# Designing a nanobody against an Acinetobacter VapC toxin

The target is a type II toxin-antitoxin VapC family toxin from Acinetobacter: MTQSYVFDTNAILYALMKGVHIEKNLHSISVITEMELLSYSKLTLQDEVTLRGILSFFHCVELTQEIKQHAIWFRKNTGLKLPDSIVAATSLFCNCTLITSDKKLLNTPHIQTISFEKLYGI

The starting binder is a nanobody, numbered sequentially rather than by an antibody scheme: QVQLQESGGGLVQPGGSLRLSCAASGRIDSDDKMSWFRQAPGKEREFVAVALGNSDSTFYADSVQGRFTVSRDDAKNTVYLQMNSLKPEDTAVYYCAIGDEFLFESAMRYWGQGTQVTVSA

The predicted pose of the binder on its target:
Amino acid sequence: MTQSYVFDTNAILYALMKGVHIEKNLHSISVITEMELLSYSKLTLQDEVTLRGILSFFHCVELTQEIKQHAIWFRKNTGLKLPDSIVAATSLFCNCTLITSDKKLLNTPHIQTISFEKLYGI
Amino acid sequence: QVQLQESGGGLVQPGGSLRLSCAASGRIDSDDKMSWFRQAPGKEREFVAVALGNSDSTFYADSVQGRFTVSRDDAKNTVYLQMNSLKPEDTAVYYCAIGDEFLFESAMRYWGQGTQVTVSA
Repeated sequence: MTQSYVFDTNAILYALMKGVHIEKNLHSISVITEMELLSYSKLTLQDEVTLRGILSFFHCVELTQEIKQHAIWFRKNTGLKLPDSIVAATSLFCNCTLITSDKKLLNTPHIQTISFEKLYGI
Repeated sequence: QVQLQESGGGLVQPGGSLRLSCAASGRIDSDDKMSWFRQAPGKEREFVAVALGNSDSTFYADSVQGRFTVSRDDAKNTVYLQMNSLKPEDTAVYYCAIGDEFLFESAMRYWGQGTQVTVSA
């Protein structure tokens, strides 16, 4: 079976930089990840087209009540900042491994994580 | 307001090494990404390497993978680029940058003035 992952912001940018194949509609992102990537005031039209192109391959998971409750727990109990708490909560909700290089996320209880280095052998 | 100053550029023969430094003045968030970009004559500025915030991870453009090493010293607000096995195509002005995301120059909040690296026989 092909495994579904949740990508954080750095995971998407790494995949874009390296030309990593992303199977359409297999993987997920938090709505926070989409917002972060698209929200720079100086983002050029070309960069936005590129980002929207890769983002179109993912299911964008909304901030539901269940994800909100998980994110509140993570922020209170793990020291994660709110954006990362929502990403962790999304991974938990989806029951998907989170691809991340962030030390706090890699050590977050109750979710499964994998680093870029382990996933791609670098 | 953050000001970035690169140093360590110069002229080197192919196969040689250089170490670039970029010192930041002002407040830097531990989550900020510290990146190197470069611009060769007549070309667009391109991503070279990043030291991610709150992480031991470093990412590299394919053209420099295995030859360059980026590192950061958060206590000194400094990012370094160790450049080994230099090639003529590495000739460029190298820029230090700080931003929330690493790949796009449009996502950078602060830029250094640049330091010239020339690789020539």

All structures and binding changes here are computational predictions, not experimental observations.

1. The first variant has asparagine in place of Ser106, a CDR3 residue that hydrogen-bonds to the target's Asp47. Predicted binding is essentially unchanged, so the starting design remains the current lead. Asn106 gives up the bond and rests against target Lys42, suggesting that the bond is replaceable.

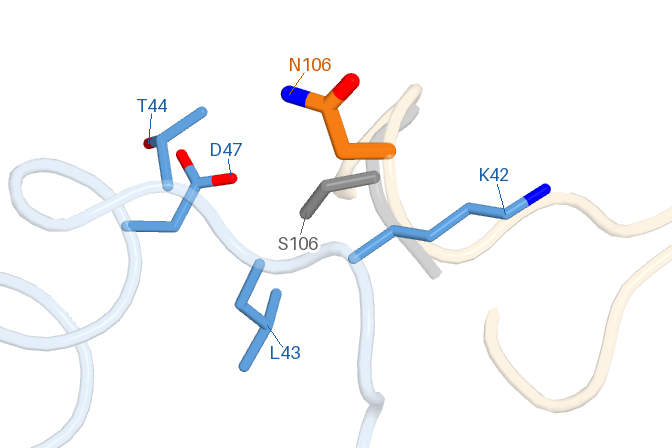
Asparagine in place of Ser106 near target Lys42 and Asp47, with the old side chain gray, the new one orange and target residues blue. In every panel, a dashed line is a polar contact in that particular model; the description keeps to bonds found in a majority of the models.

2. Three changes come together: leucine in place of Asp31 (CDR1), and threonine in place of both Ser55 (CDR2) and Asp100 (CDR3). The original residues respectively form a salt bridge with target Lys81, hydrogen-bond to target Ser101's backbone and lie against target Tyr40. The predicted effect is strongly negative. No reliable binding arrangement emerges, and no single change can be blamed.

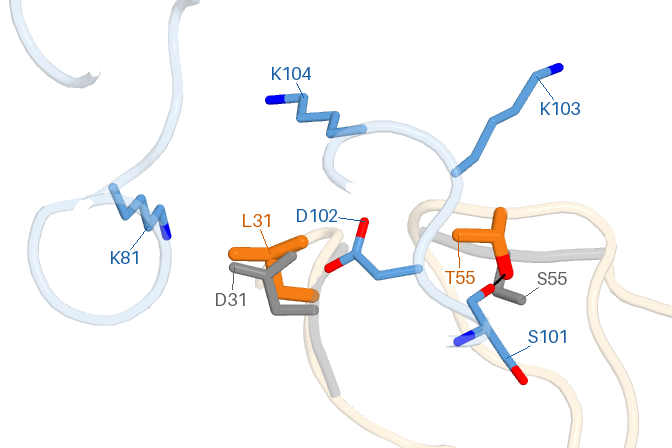
Leucine in place of Asp31 and threonine in place of Ser55, with target Lys81 and Ser101 to Lys104.

3. Next is glycine in place of Ser57, a CDR2 residue hydrogen-bonded to the target's Ser101 and Glu117. This is predicted to diminish binding sharply. Gly57 makes no lasting contact, and binder Leu52, Asn54 and Ser55 lose interactions too. Removing the hydroxyl and adding backbone flexibility probably unsettles the whole loop.

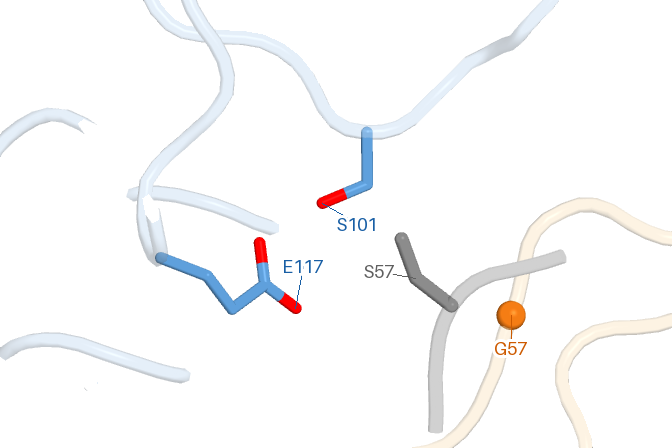
Glycine in place of Ser57, with target Ser101 and Glu117.

4. This variant puts asparagine in place of Lys33, a CDR1 residue that only grazes target Asn10. It is predicted to boost binding and becomes the current lead. Asn33 is just as lightly engaged, so its contacts do not explain the gain. Shedding a long, positively charged side chain may help.

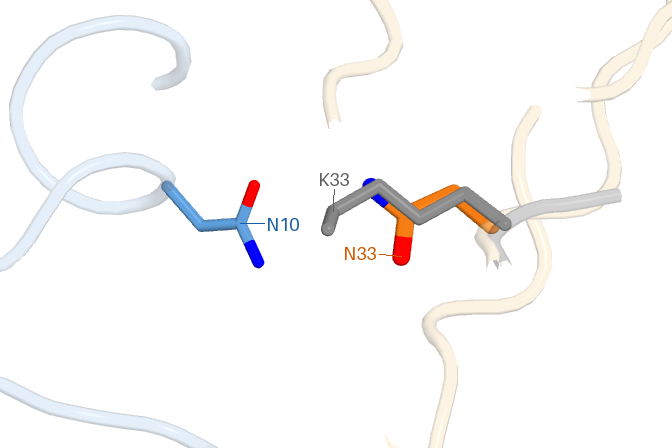
Asparagine in place of Lys33, with target Asn10.

5. In CDR3, tyrosine goes in place of Leu103, which sits against the target's Leu16 and Met17. The predicted effect is neutral, and leucine stays. Tyrosine covers the same residues, so either an aliphatic or an aromatic group seems to suit this hydrophobic patch.

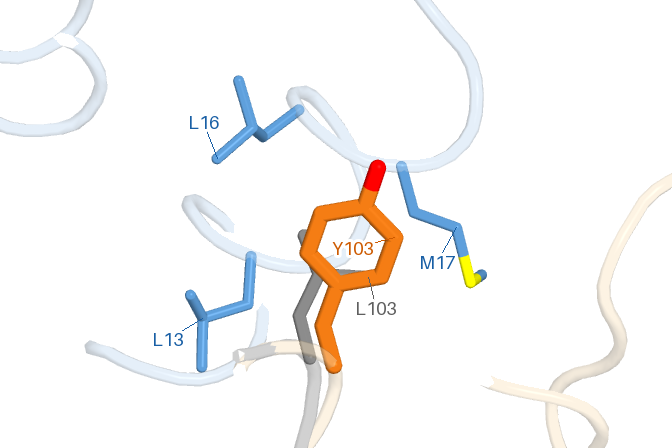
Tyrosine in place of Leu103, with target Leu13, Leu16 and Met17.

6. With valine in place of Leu52, the change falls on a CDR2 side chain nestled against target Asn10. The predicted effect is negative. Valine, one carbon shorter, hardly reaches Asn10 and probably leaves a gap.

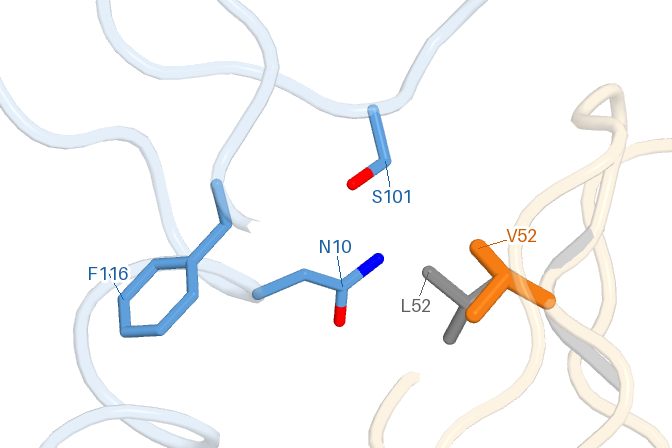
Valine in place of Leu52, with target Asn10, Ser101 and Phe116.

7. Serine in place of Asp29 alters a CDR1 residue that forms a salt bridge with target Lys81. Predicted binding holds level, and the lead is retained. Ser29 has no persistent partner, suggesting that this bridge adds little, as is common for charge pairs exposed to water.

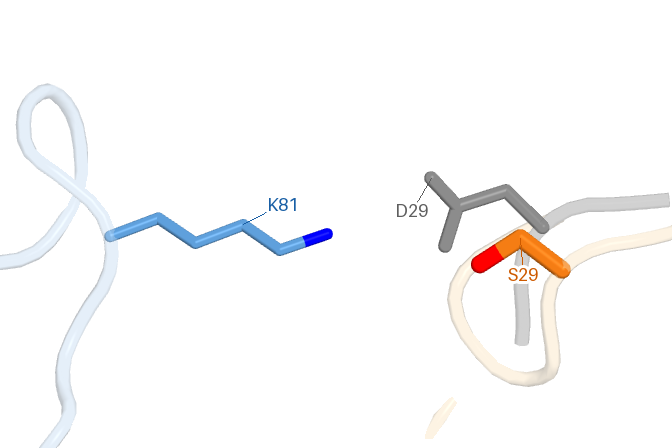
Serine in place of Asp29, with target Lys81.

8. Here tryptophan stands in place of Leu52, the CDR2 neighbor of target Asn10. The variant is predicted to diminish binding severely, and no dependable complex is obtained. The indole is probably too bulky. Together with valine, it suggests a space that fits leucine closely.

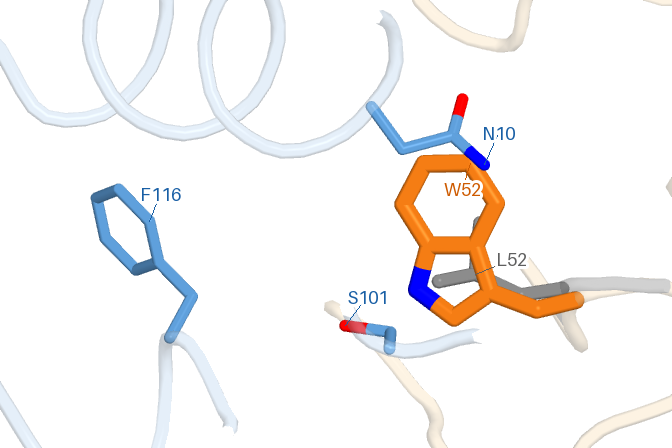
Tryptophan in place of Leu52, with target Asn10, Ser101 and Phe116.

9. The next change is tryptophan in place of Phe102, whose CDR3 ring touches the target's Asn10, Leu13 and Met17. The predicted effect is positive, making this the current lead. Trp102 keeps the hydrophobic contacts, extends to target Tyr14 and hydrogen-bonds to Asn10. The indole likely suits this helix face by offering both a broad surface and an NH donor.

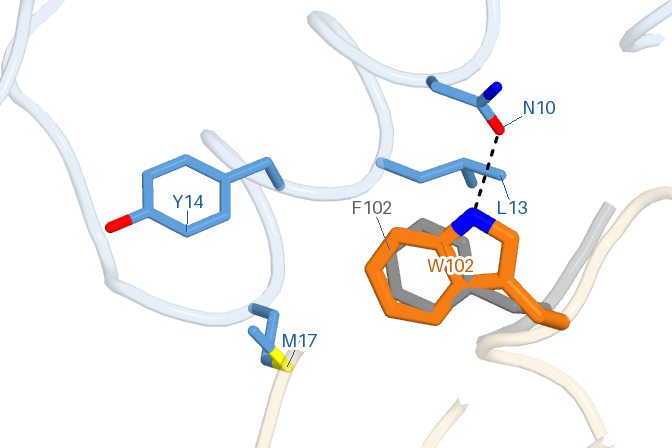
Tryptophan in place of Phe102, with target Asn10, Leu13, Tyr14 and Met17.

10. Back in CDR1, histidine goes in place of Asn33, which brushes target Asn10. Binding is predicted to stay about the same, so asparagine is kept. His33 also makes only glancing contact, which may explain the tie.

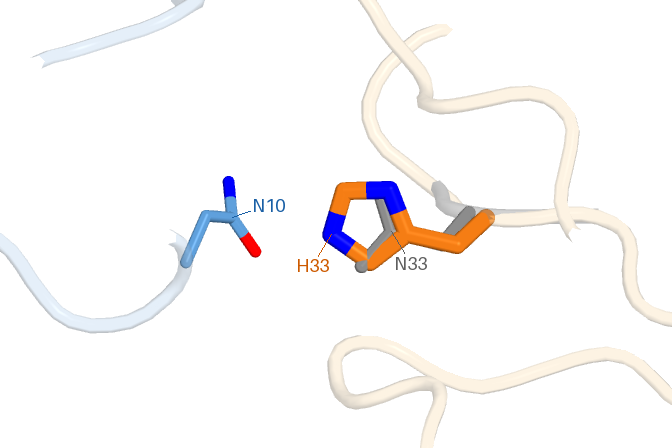
Histidine in place of Asn33, with target Asn10.

11. This variant carries lysine in place of Phe104, a CDR3 residue lying against target Leu13, Leu16, Asp47 and Leu51. It is predicted to diminish binding. Lys104 forms a salt bridge with Asp47 but abandons the leucines. The charge pair apparently cannot repay the lost hydrophobic packing.

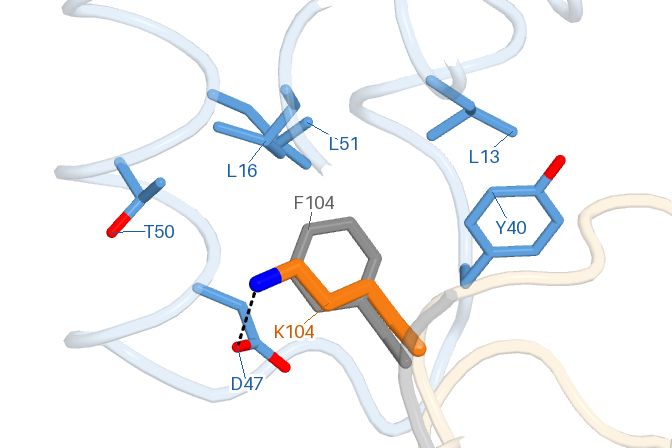
Lysine in place of Phe104, with target Leu13, Leu16, Asp47 and Leu51.

12. This combination has histidine in place of Asn33, methionine in place of Glu101 and proline in place of Glu105. Asn33 skims target Asn10; in CDR3, Glu101 meets target Leu37 and Tyr40, while Glu105 has no regular partner. The variant is predicted to boost binding and becomes the current lead. His33 now hydrogen-bonds to Asn10, and Met101 adds target Leu13 and Leu51, plausibly suiting these nonpolar surroundings better than a carboxylate. Pro105 makes no stable contact but may stiffen the loop. Histidine alone was neutral, so the CDR3 changes probably matter, though their shares are unknown.

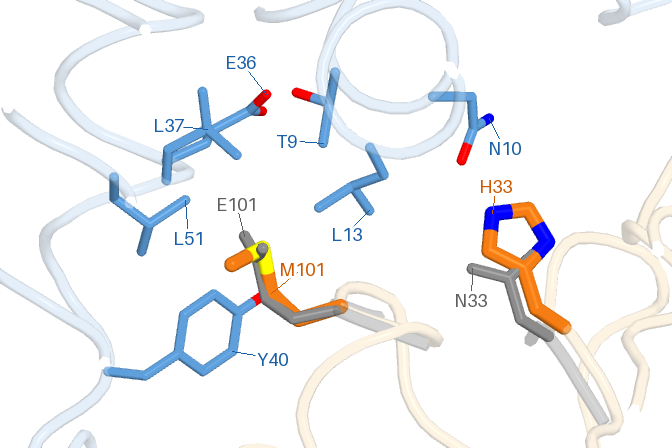
Methionine in place of Glu101 and histidine in place of Asn33, with target Asn10, Leu13, Leu37, Tyr40 and Leu51.

13. Next come phenylalanine in place of Asn54, asparagine in place of Asp56 and glycine in place of Leu103. In CDR2, Asn54 hydrogen-bonds to target Asp102 and the Lys103 backbone and touches target Lys104, while Asp56 forms a salt bridge with target Lys103. Binder Leu103 covers target Leu16 and Met17. The predicted effect is large and negative. Phe54 keeps only the backbone bond, Asn56 loses the bridge, and Gly103 scarcely reaches Met17. Any of these losses could be responsible.

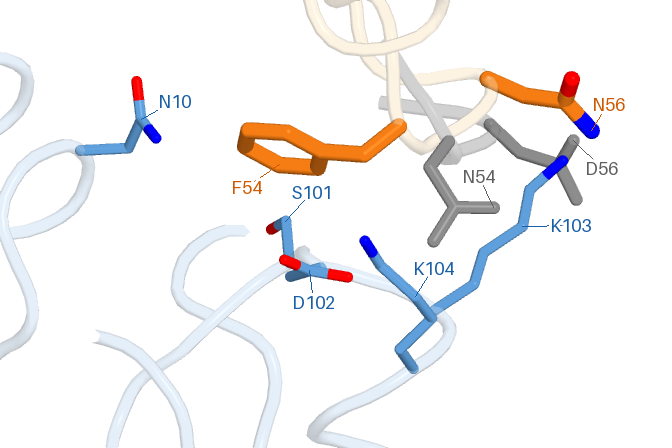
Phenylalanine in place of Asn54 and asparagine in place of Asp56, with target Asp102, Lys103 and Lys104.

14. Within CDR3, this variant has isoleucine in place of Met101, phenylalanine in place of Trp102 and aspartate in place of Ser106. Met101 contacts target Leu13, Leu37, Tyr40 and Leu51; Trp102 spans target Asn10, Leu13, Tyr14 and Met17; Ser106 bonds to target Asp47. The predicted effect is neutral, and the lead stands. Ile101 retains Leu13 and Tyr40, Phe102 loses Tyr14 and the Asn10 hydrogen bond, and Asp106 touches target Lys42 but nears the like-charged Asp47. New packing by binder Asp100 and Phe104 may compensate, but the contacts do not fully explain the tie.

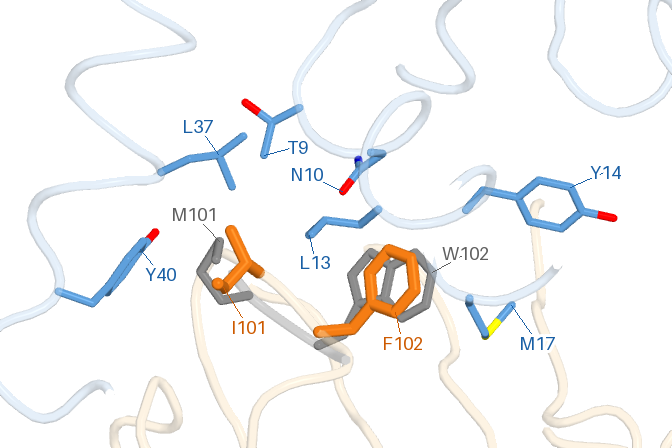
Isoleucine in place of Met101 and phenylalanine in place of Trp102, with target Asn10, Leu13, Tyr14, Met17, Leu37 and Tyr40.

15. Arginine goes in place of Ser106, the hydrogen-bond partner of target Asp47. Predicted binding is much the same, so serine stays. Arg106 leans on target Thr44 instead of pairing with Asp47, again suggesting a tolerant position.

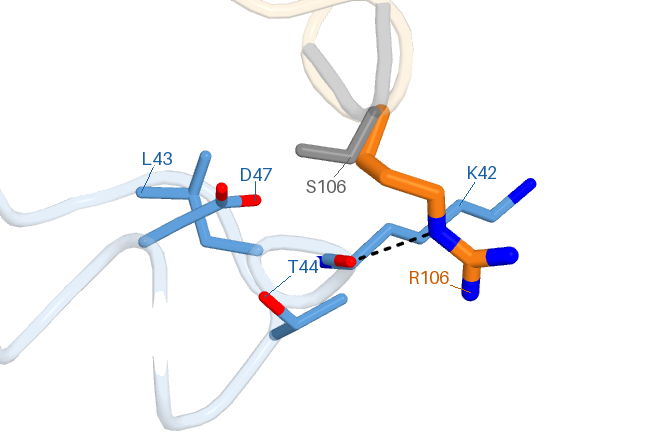
Arginine in place of Ser106, with target Thr44 and Asp47.

The best design is variant 12, which carries His33, Met101, Trp102 and Pro105 and is predicted to bind far better than the start: QVQLQESGGGLVQPGGSLRLSCAASGRIDSDDHMSWFRQAPGKEREFVAVALGNSDSTFYADSVQGRFTVSRDDAKNTVYLQMNSLKPEDTAVYYCAIGDMWLFPSAMRYWGQGTQVTVSA

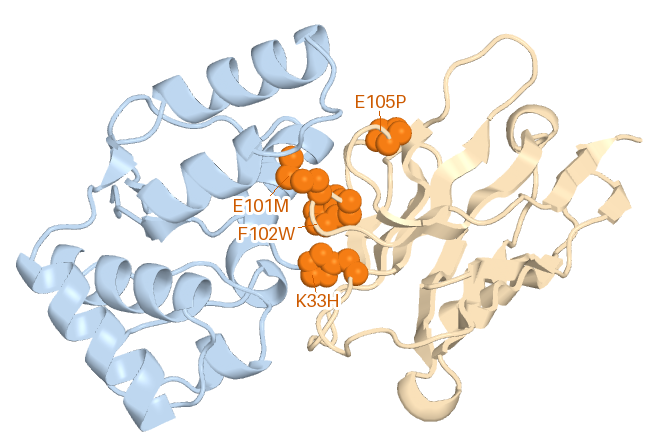
The final complex, with the target pale blue, the binder pale orange and side chains differing from the start as orange spheres.

The predictions favor a hydrophobic CDR3 covering the target's Leu13, Leu16, Met17, Leu37, Tyr40 and Leu51. On the binder, that means methionine or perhaps isoleucine at 101, an aromatic at 102 (tryptophan in the direct comparison), leucine or tyrosine at 103, and phenylalanine rather than lysine at 104. In the best design's framework, Phe47 and Phe59 also cover target Met17, while Asp62 pairs with target Lys18.

Beside target Asn10, the predictions favor leucine at binder position 52 and asparagine or histidine over lysine at 33. They also favor preserving the polar CDR2 run from Asn54 to Ser57, which engages target Ser101 to Lys104 and Glu117, although only Ser57 is tested alone. Binder positions 29 and 106 appear forgiving. The changes to avoid are shrinking or enlarging Leu52, stripping Ser57 of its side chain, and trading Phe104's hydrophobic packing for a salt bridge.